# Nanobody design against an HxlR family transcriptional regulator

The starting design was a 126-residue nanobody that sat mainly along a helical stretch of its target, a bacterial HxlR family transcriptional regulator. No measurements enter this account; every structure and outcome was computed.

Target sequence: MMVMAVLERPTRFNEIKRQLEGVTQRVLTQTLRKLERNGMIRRRVLETSPLGVEYSITPLGESFRDPFTRLYEWTVEHSDDVLSAQHEYDARRATG

Starting nanobody: EVQLVESGGGVVQPGGSLRLSCAASGFTDNNHALYWYRQAAGIERELIASIGVKGRGSYVDSVKGRFTISRDNSENTMYLQMNSLRAEDTGLYYCARTPIELFILGALFGGDFPYWGQGTLVTVSS

Predicted starting complex, target first:
Amino acid sequence: MMVMAVLERPTRFNEIKRQLEGVTQRVLTQTLRKLERNGMIRRRVLETSPLGVEYSITPLGESFRDPFTRLYEWTVEHSDDVLSAQHEYDARRATG
Amino acid sequence: EVQLVESGGGVVQPGGSLRLSCAASGFTDNNHALYWYRQAAGIERELIASIGVKGRGSYVDSVKGRFTISRDNSENTMYLQMNSLRAEDTGLYYCARTPIELFILGALFGGDFPYWGQGTLVTVSS
């Protein structure tokens, strides 16, 4: 999901990695593969020497931006509440 | 390069107080869930307090009422005020943070994506 946020234009792998704080190459590769498989992004091999790779968002992926933005905003507003619920749940299981 | 650095640990008598700090650098924003964990010798690291973007802390029962988590986004720093310290509070204290978008994905679908500090030692002894 954060990967799609940085794809405002076709973007090279290393640039994506640089914009995503602390992501490993392995995690980014796996994430990009899943997004491509799901039709959210498109991978394009560049005819350069040496060969390069770009990723861009698809129309399907673009349609996901708005719902994801609303979820992000909800989470900013309610992350305290979610954490509180997790703590309360964990406390019940520790006594049960 | 992102970095979390804890400070403020030390030796204190039972009933005493300490204030831990966690300074963050290299992050592009402060929309993160923030956490304090502790680890006593021979025990798994345990979550003790957390705080979301709006700044309301949540705590495990063993520290509730004694510890207060807070955040100062202008200084990119999180704090843990520890009062009424007991011997069982002895351990290595770690700060952690997770971007809010990964926090919700982890909560719904599983996974653990926090950035970790190196830890600061707290010893409560006579």

Numbering is sequential along each chain and follows no antibody scheme. In the binder's CDR3, I100, E101, F103 and I104 covered a largely hydrophobic surface running from target F68 to L83, while L105 lay against target M1. In CDR2, the backbone of G52, K54, G55 and R56 hydrogen-bonded to target D80, flanked by salt bridges from K54 to target E77 and from R56 to target D81. Binder N31 hydrogen-bonded to target Y72, binder Y35 and S50 met target L83, and binder L47, S50 and S58 surrounded target H87.

## CDR3 and the surface around target T75

The first candidate combined the binder replacements F103Y and I104L, which seemed to hurt predicted binding. F103 had rested on target T75, S79, V82 and L83, and I104 on target L71 and T75. The candidate could not be placed reliably on the target, and the effect of the added hydroxyl could not be separated from that of the altered branching.

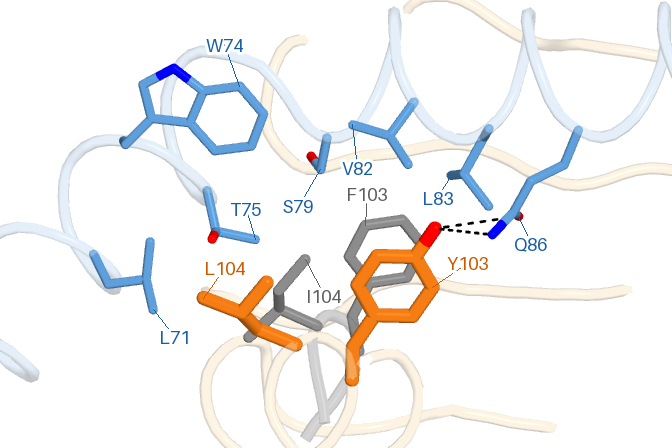
F103Y and I104L near target L71, T75, V82 and L83, with old side chains in gray, new ones in orange and target residues in blue. In every panel, a dashed line is a polar contact in that particular model; the text goes by what most predictions agree on, which may be fewer bonds.

The I104V variant was predicted to perform worse than the parent sequence, which was still the starting design. Valine keeps isoleucine's branching but is a carbon shorter, so it may have reached target L71 and T75 less well. No dependable pose was available to check this.

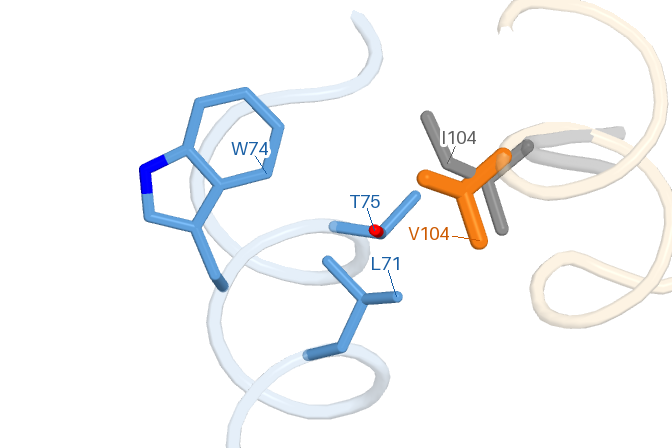
I104V beside target L71, W74 and T75.

For F103Y with F113Y, the modelled interface bound better. Y103 stayed on target T75 and exchanged its packing against S79, V82 and L83 for a hydrogen bond to target Q86, a polar partner suited to the new hydroxyl. Y113 leaned on target K34, whereas F113 had had no consistent partner. Binder I104 also gained target F68 and Y72, and E101 gained target M1, though I100 lost target S79. Neither replacement was tested alone, and both entered the parent sequence.

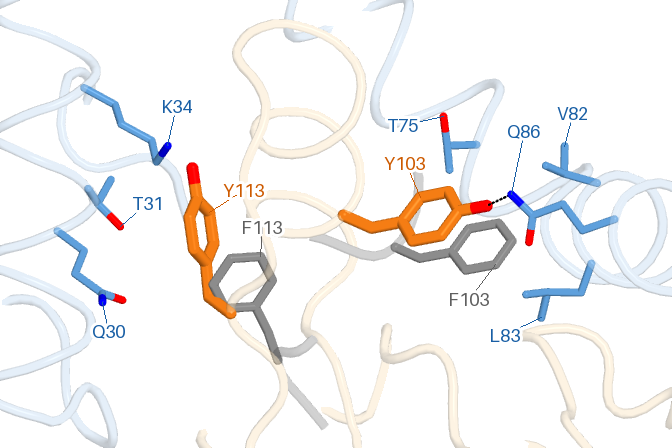
F103Y and F113Y with target K34, T75, L83 and Q86.

On this new background, the I104V form performed far worse than the parent sequence in the predictions. I104 now sat among target F68, L71, Y72 and T75, and the valine version had no well-defined placement. Losses on both backgrounds suggested that this hydrophobic patch needed the full length of isoleucine.

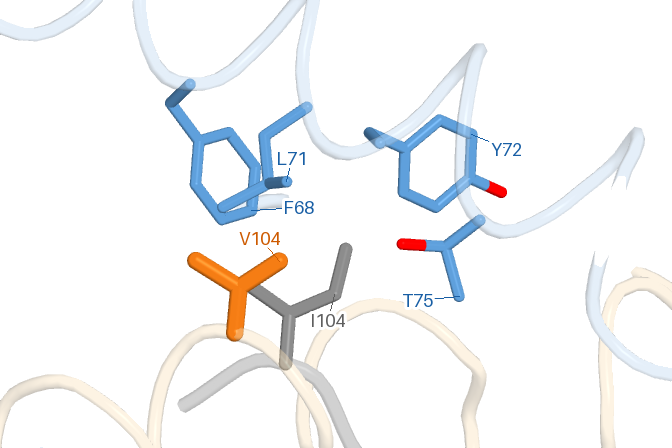
I104V among target F68, L71, Y72 and T75.

Under I104M and G110Q, predicted affinity moved sharply downward, and the pose became uncertain. Methionine put a flexible, unbranched chain where isoleucine had fitted against target F68, L71, Y72 and T75. Glutamine may have restricted the loop where the G110 backbone had hydrogen-bonded to target K34. Either change could have been responsible.

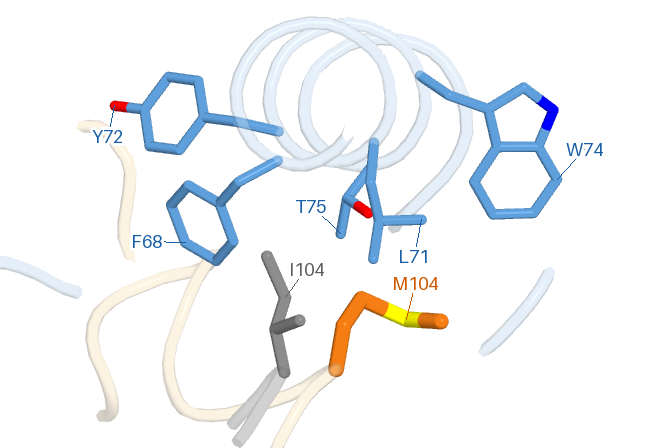
I104M with target F68, L71, Y72 and T75.

With E101G, computed binding suffered badly. E101 had hydrogen-bonded to the backbone of target M1 and lain against target M1, F68 and Y72. Glycine offers neither the carboxylate nor the carbon stem, and it loosens a loop, which may explain why no convincing complex emerged.

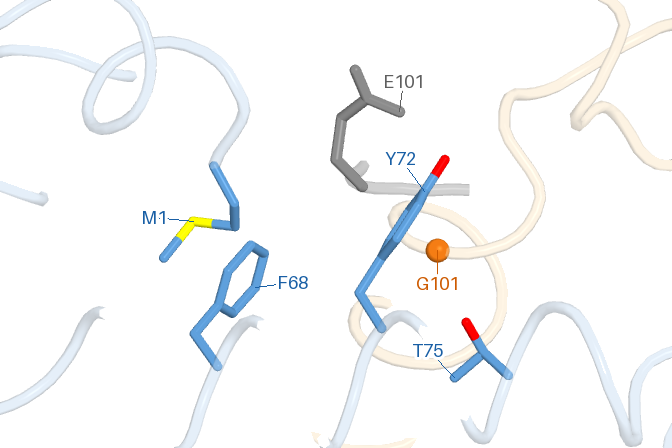
E101G near target M1, F68 and Y72.

## CDR2 at target D80 and H87, and the flanks of CDR3

S50R with Y115F seemed to hurt predicted binding severely. The small S50 had touched target L83 and hydrogen-bonded to target H87, in a space that arginine might overfill. Y115, which lost its hydroxyl, had rested on target T24 and V27. Without a reliable pose or separate tests, the loss could not be assigned to either replacement.

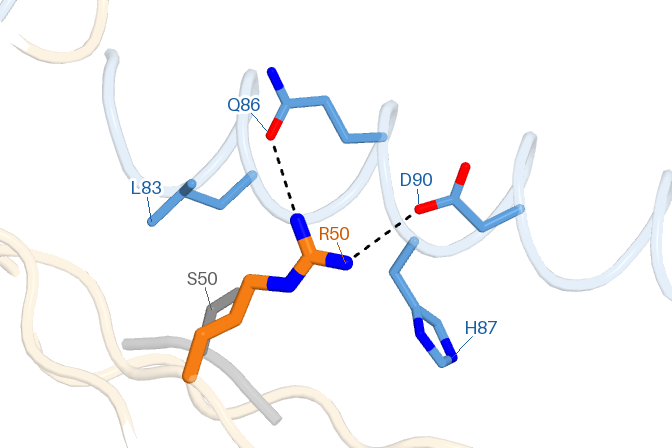
S50R beside target L83, Q86 and H87.

The variant carrying K54R and S58Y was computed to perform far worse than the parent sequence, and its position on the target was unresolved. K54 had formed a salt bridge with target E77 and a backbone hydrogen bond to target D80; arginine kept the charge but changed its geometry. S58 had fitted against target S84 and H87, where an aromatic ring may have been too large.

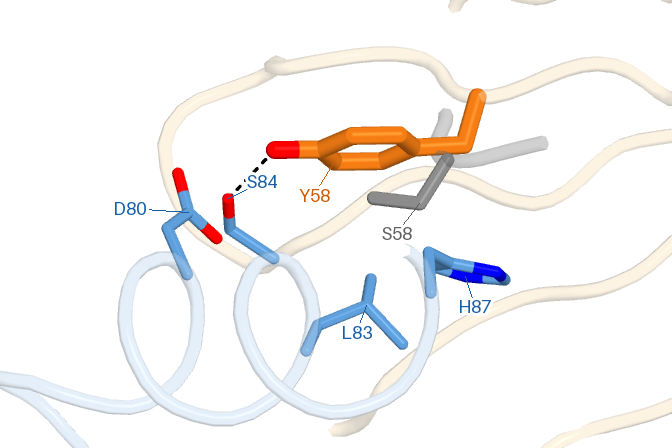
S58Y near target D80, S84 and H87.

For S58N alone, the modelled interface bound far worse, with no trustworthy new contacts to inspect. Asparagine is polar like serine but larger, so the result suggested that the space beside target S84 and H87 tolerated little extra bulk.

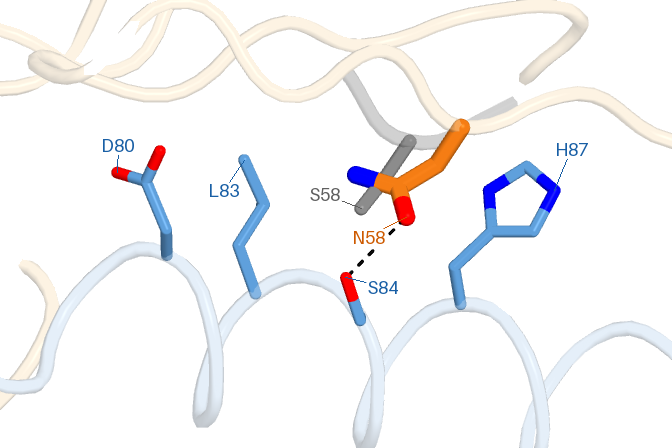
S58N near target D80, S84 and H87.

The form with G55S and L102N fell far below the parent sequence in predicted binding and had no settled pose. The G55 backbone had hydrogen-bonded to target D80, possibly using a conformation that is easiest for glycine. L102 had only grazed target V27 and T31, but making it polar could also have contributed.

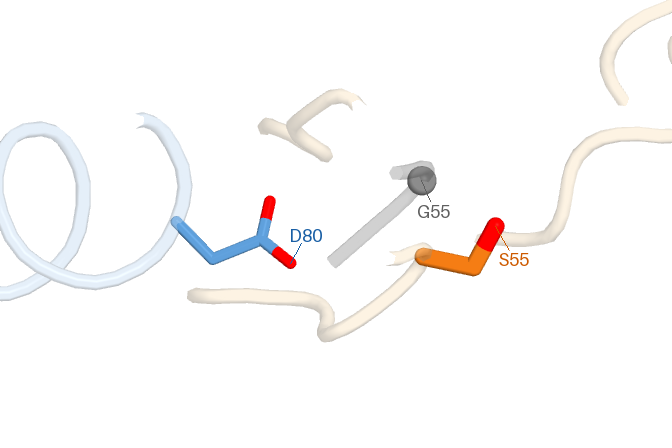
G55S beside target D80.

Under L105R, the binder's expected affinity dropped steeply. In the parent sequence, L105 lay against the ring of target F68. Burying a charge on such a nonpolar surface is costly, which was a plausible cause, although the arginine could not be located with confidence.

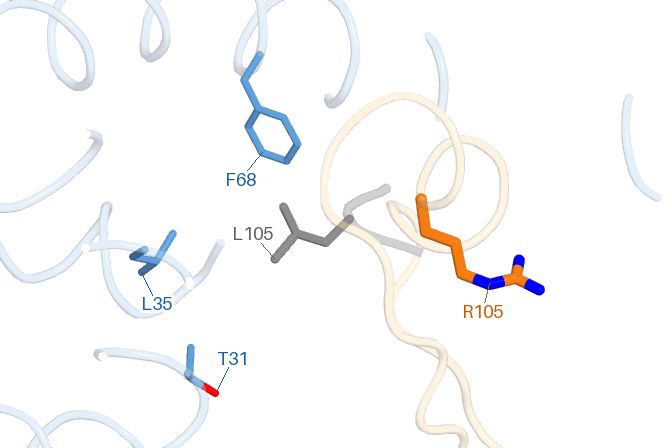
L105R with target T31, L35 and F68.

When V53I was paired with L102N, predicted binding suffered. V53 had nestled against target V76 while its backbone hydrogen-bonded to target S79 and D80, and an extra carbon may have disturbed that fit. The candidate gave no clear pose, however, and the loss of leucine near target V27 and T31 remained an alternative explanation.

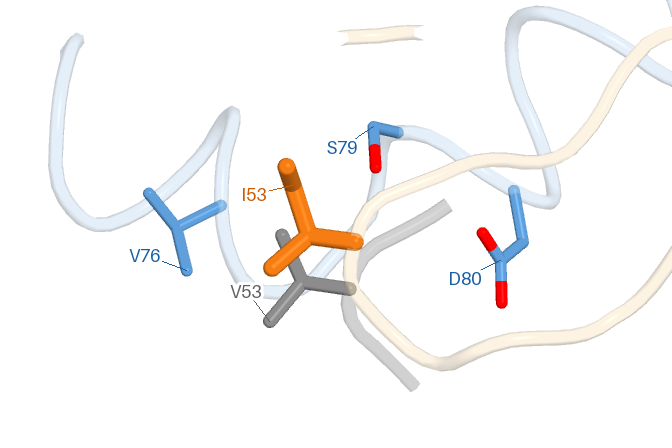
V53I with target V76, S79 and D80.

G52T appeared to hurt modelled binding greatly and left the complex poorly defined. G52 belonged to the run of backbone that held target D80. A branched side chain there probably crowded or reshaped the turn, showing how a residue with only backbone contacts can still be hard to replace.

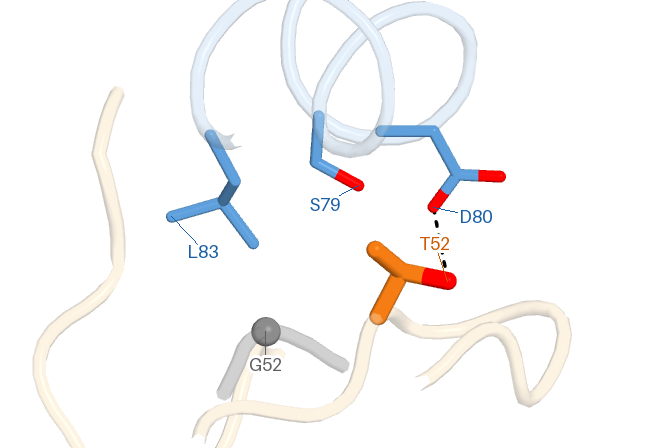
G52T beside target S79, D80 and L83.

The variant combining I104M and F109Y was predicted to perform far worse than the parent sequence. Methionine again replaced the isoleucine seated on target F68, L71, Y72 and T75. F109 had contacted target N38 and F64, where an added hydroxyl may have lacked a partner. No firm placement emerged, and although both methionine candidates fared badly, neither isolated that replacement.

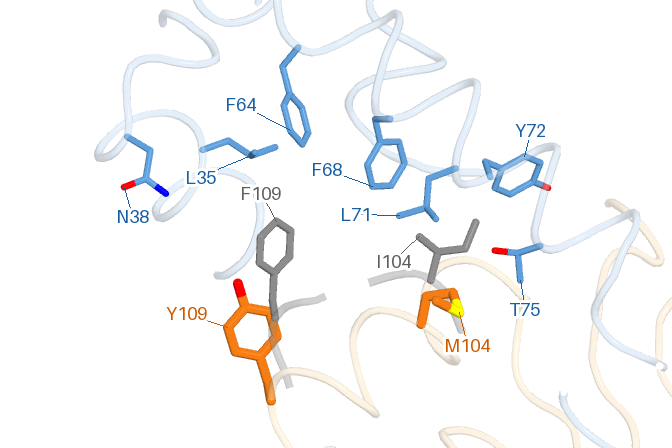
I104M and F109Y with target N38, F64, F68, L71 and Y72.

For G111S with Y115F, the computed interface bound far worse. G111 had merely brushed target K34, and phenylalanine retained the ring that Y115 had laid on target T24 and V27. The old contacts did not explain so large a loss, and the new ones were too uncertain to read.

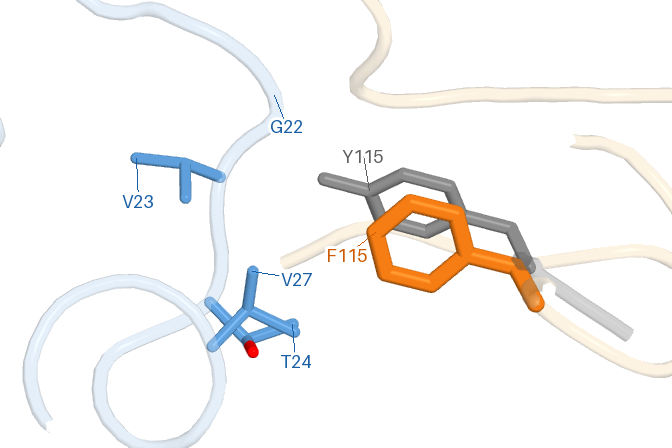
Y115F near target G22, T24 and V27.

The V53A form performed far worse than the parent sequence in the predictions and found no secure pose. Alanine removed the methyl branches available to cover target V76. Together with the less clear-cut isoleucine result, this suggested that valine was about the size the site preferred.

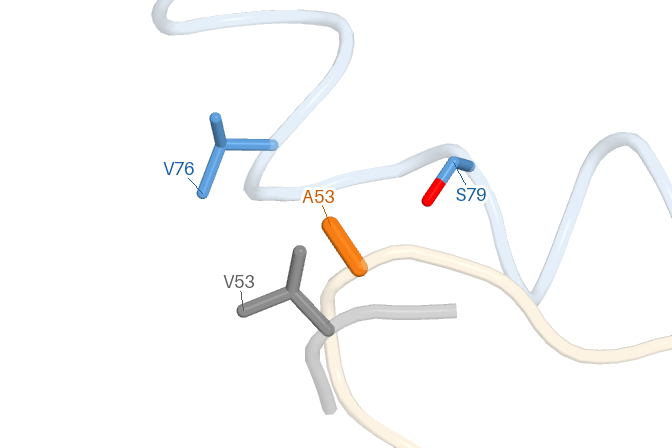
V53A beside target V76 and S79.

## The base of CDR3 and the CDR1 face

Under Y113Q and P114A, predicted affinity moved upward. Q113 gave up the tyrosine's contact with target K34 and had no consistent partner, but the A114 backbone hydrogen-bonded to target R26, whereas proline had made no steady contact. Replacing proline frees a backbone NH and relaxes the chain, which may have allowed this bond. Binder E101 also gained target M2 and L105 gained target L35, while V53 lost its backbone bond to target D80. The replacements were carried forward together, their separate contributions unknown.

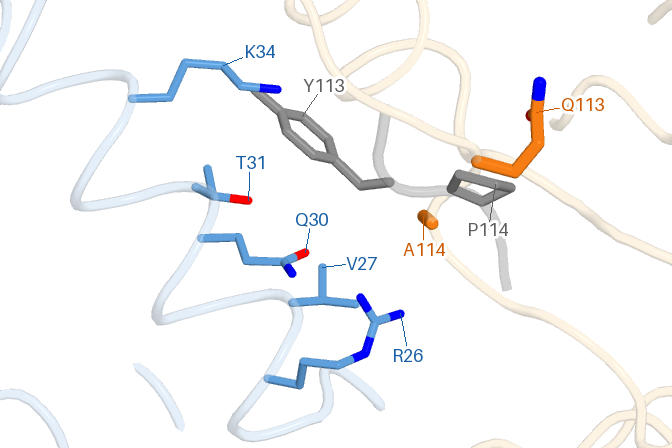
Y113Q and P114A with target R26, V27, Q30 and K34.

With A33L, predicted binding improved greatly over that updated parent sequence. Alanine had scarcely reached target L83, whereas leucine packed against it, probably filling a hydrophobic gap. Binder V53 recovered its backbone bond to target D80, F109 gained target M40, L102 shifted from target T31 to V27, and S58 lost target S84. The replacement was kept.

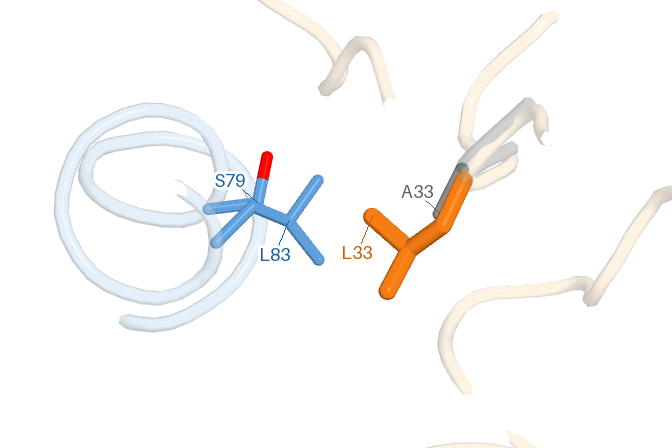
A33L beside target S79 and L83.

## The whole interface

The best design carried A33L, F103Y, F113Q and P114A relative to the start, and was predicted to bind far better.

Final nanobody: EVQLVESGGGVVQPGGSLRLSCAASGFTDNNHLLYWYRQAAGIERELIASIGVKGRGSYVDSVKGRFTISRDNSENTMYLQMNSLRAEDTGLYYCARTPIELYILGALFGGDQAYWGQGTLVTVSS

Its interface was modelled with confidence. Binder Q113, which had lacked a steady partner when introduced, now hydrogen-bonded to target Q30, T31 and K34 and to the backbone of target V27. At the binder's N terminus, E1 formed a salt bridge with target K17, and V2 paired backbone to backbone with target G22.

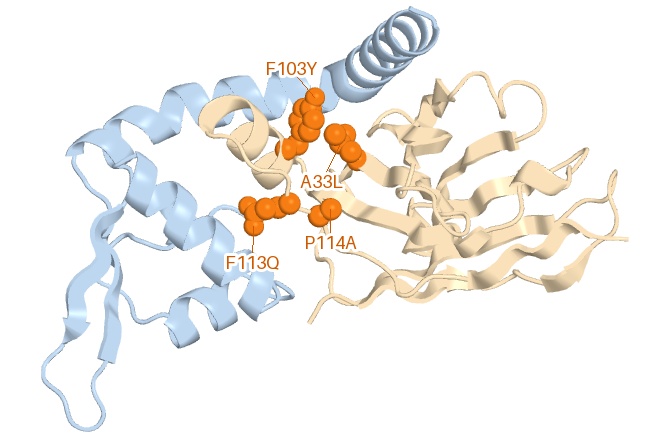
The final complex, with the target in pale blue, the binder in pale orange and side chains that differ from the start as orange spheres.

Against this target, the predictions favored a closely fitted hydrophobic CDR3: isoleucine at 104 for target F68, L71, Y72 and T75, leucine at 105 for target L35 and F68, and phenylalanine at 109 for target M40 and F64. They also favored leucine at binder position 33 to reach target L83. Around this packing, the preferred design supplied hydrogen bonds from E101 to target M1, from Y103 to target Q86, and from Q113 and the A114 backbone to the target helix spanning R26 to K34. The evidence for binder positions 103, 109, 113 and 114 came only from paired replacements.

In CDR2, the predictions favored a compact turn presenting its backbone to target D80, with glycine at 52 and probably 55, valine at 53, and a small serine at 58 beside target H87. Binder S50 and the basic residues facing target E77 and D81 were retained as well. The clearest changes to avoid were shortening binder I104 or V53, removing the E101 side chain, putting arginine in place of L105, and adding bulk at G52 or S58.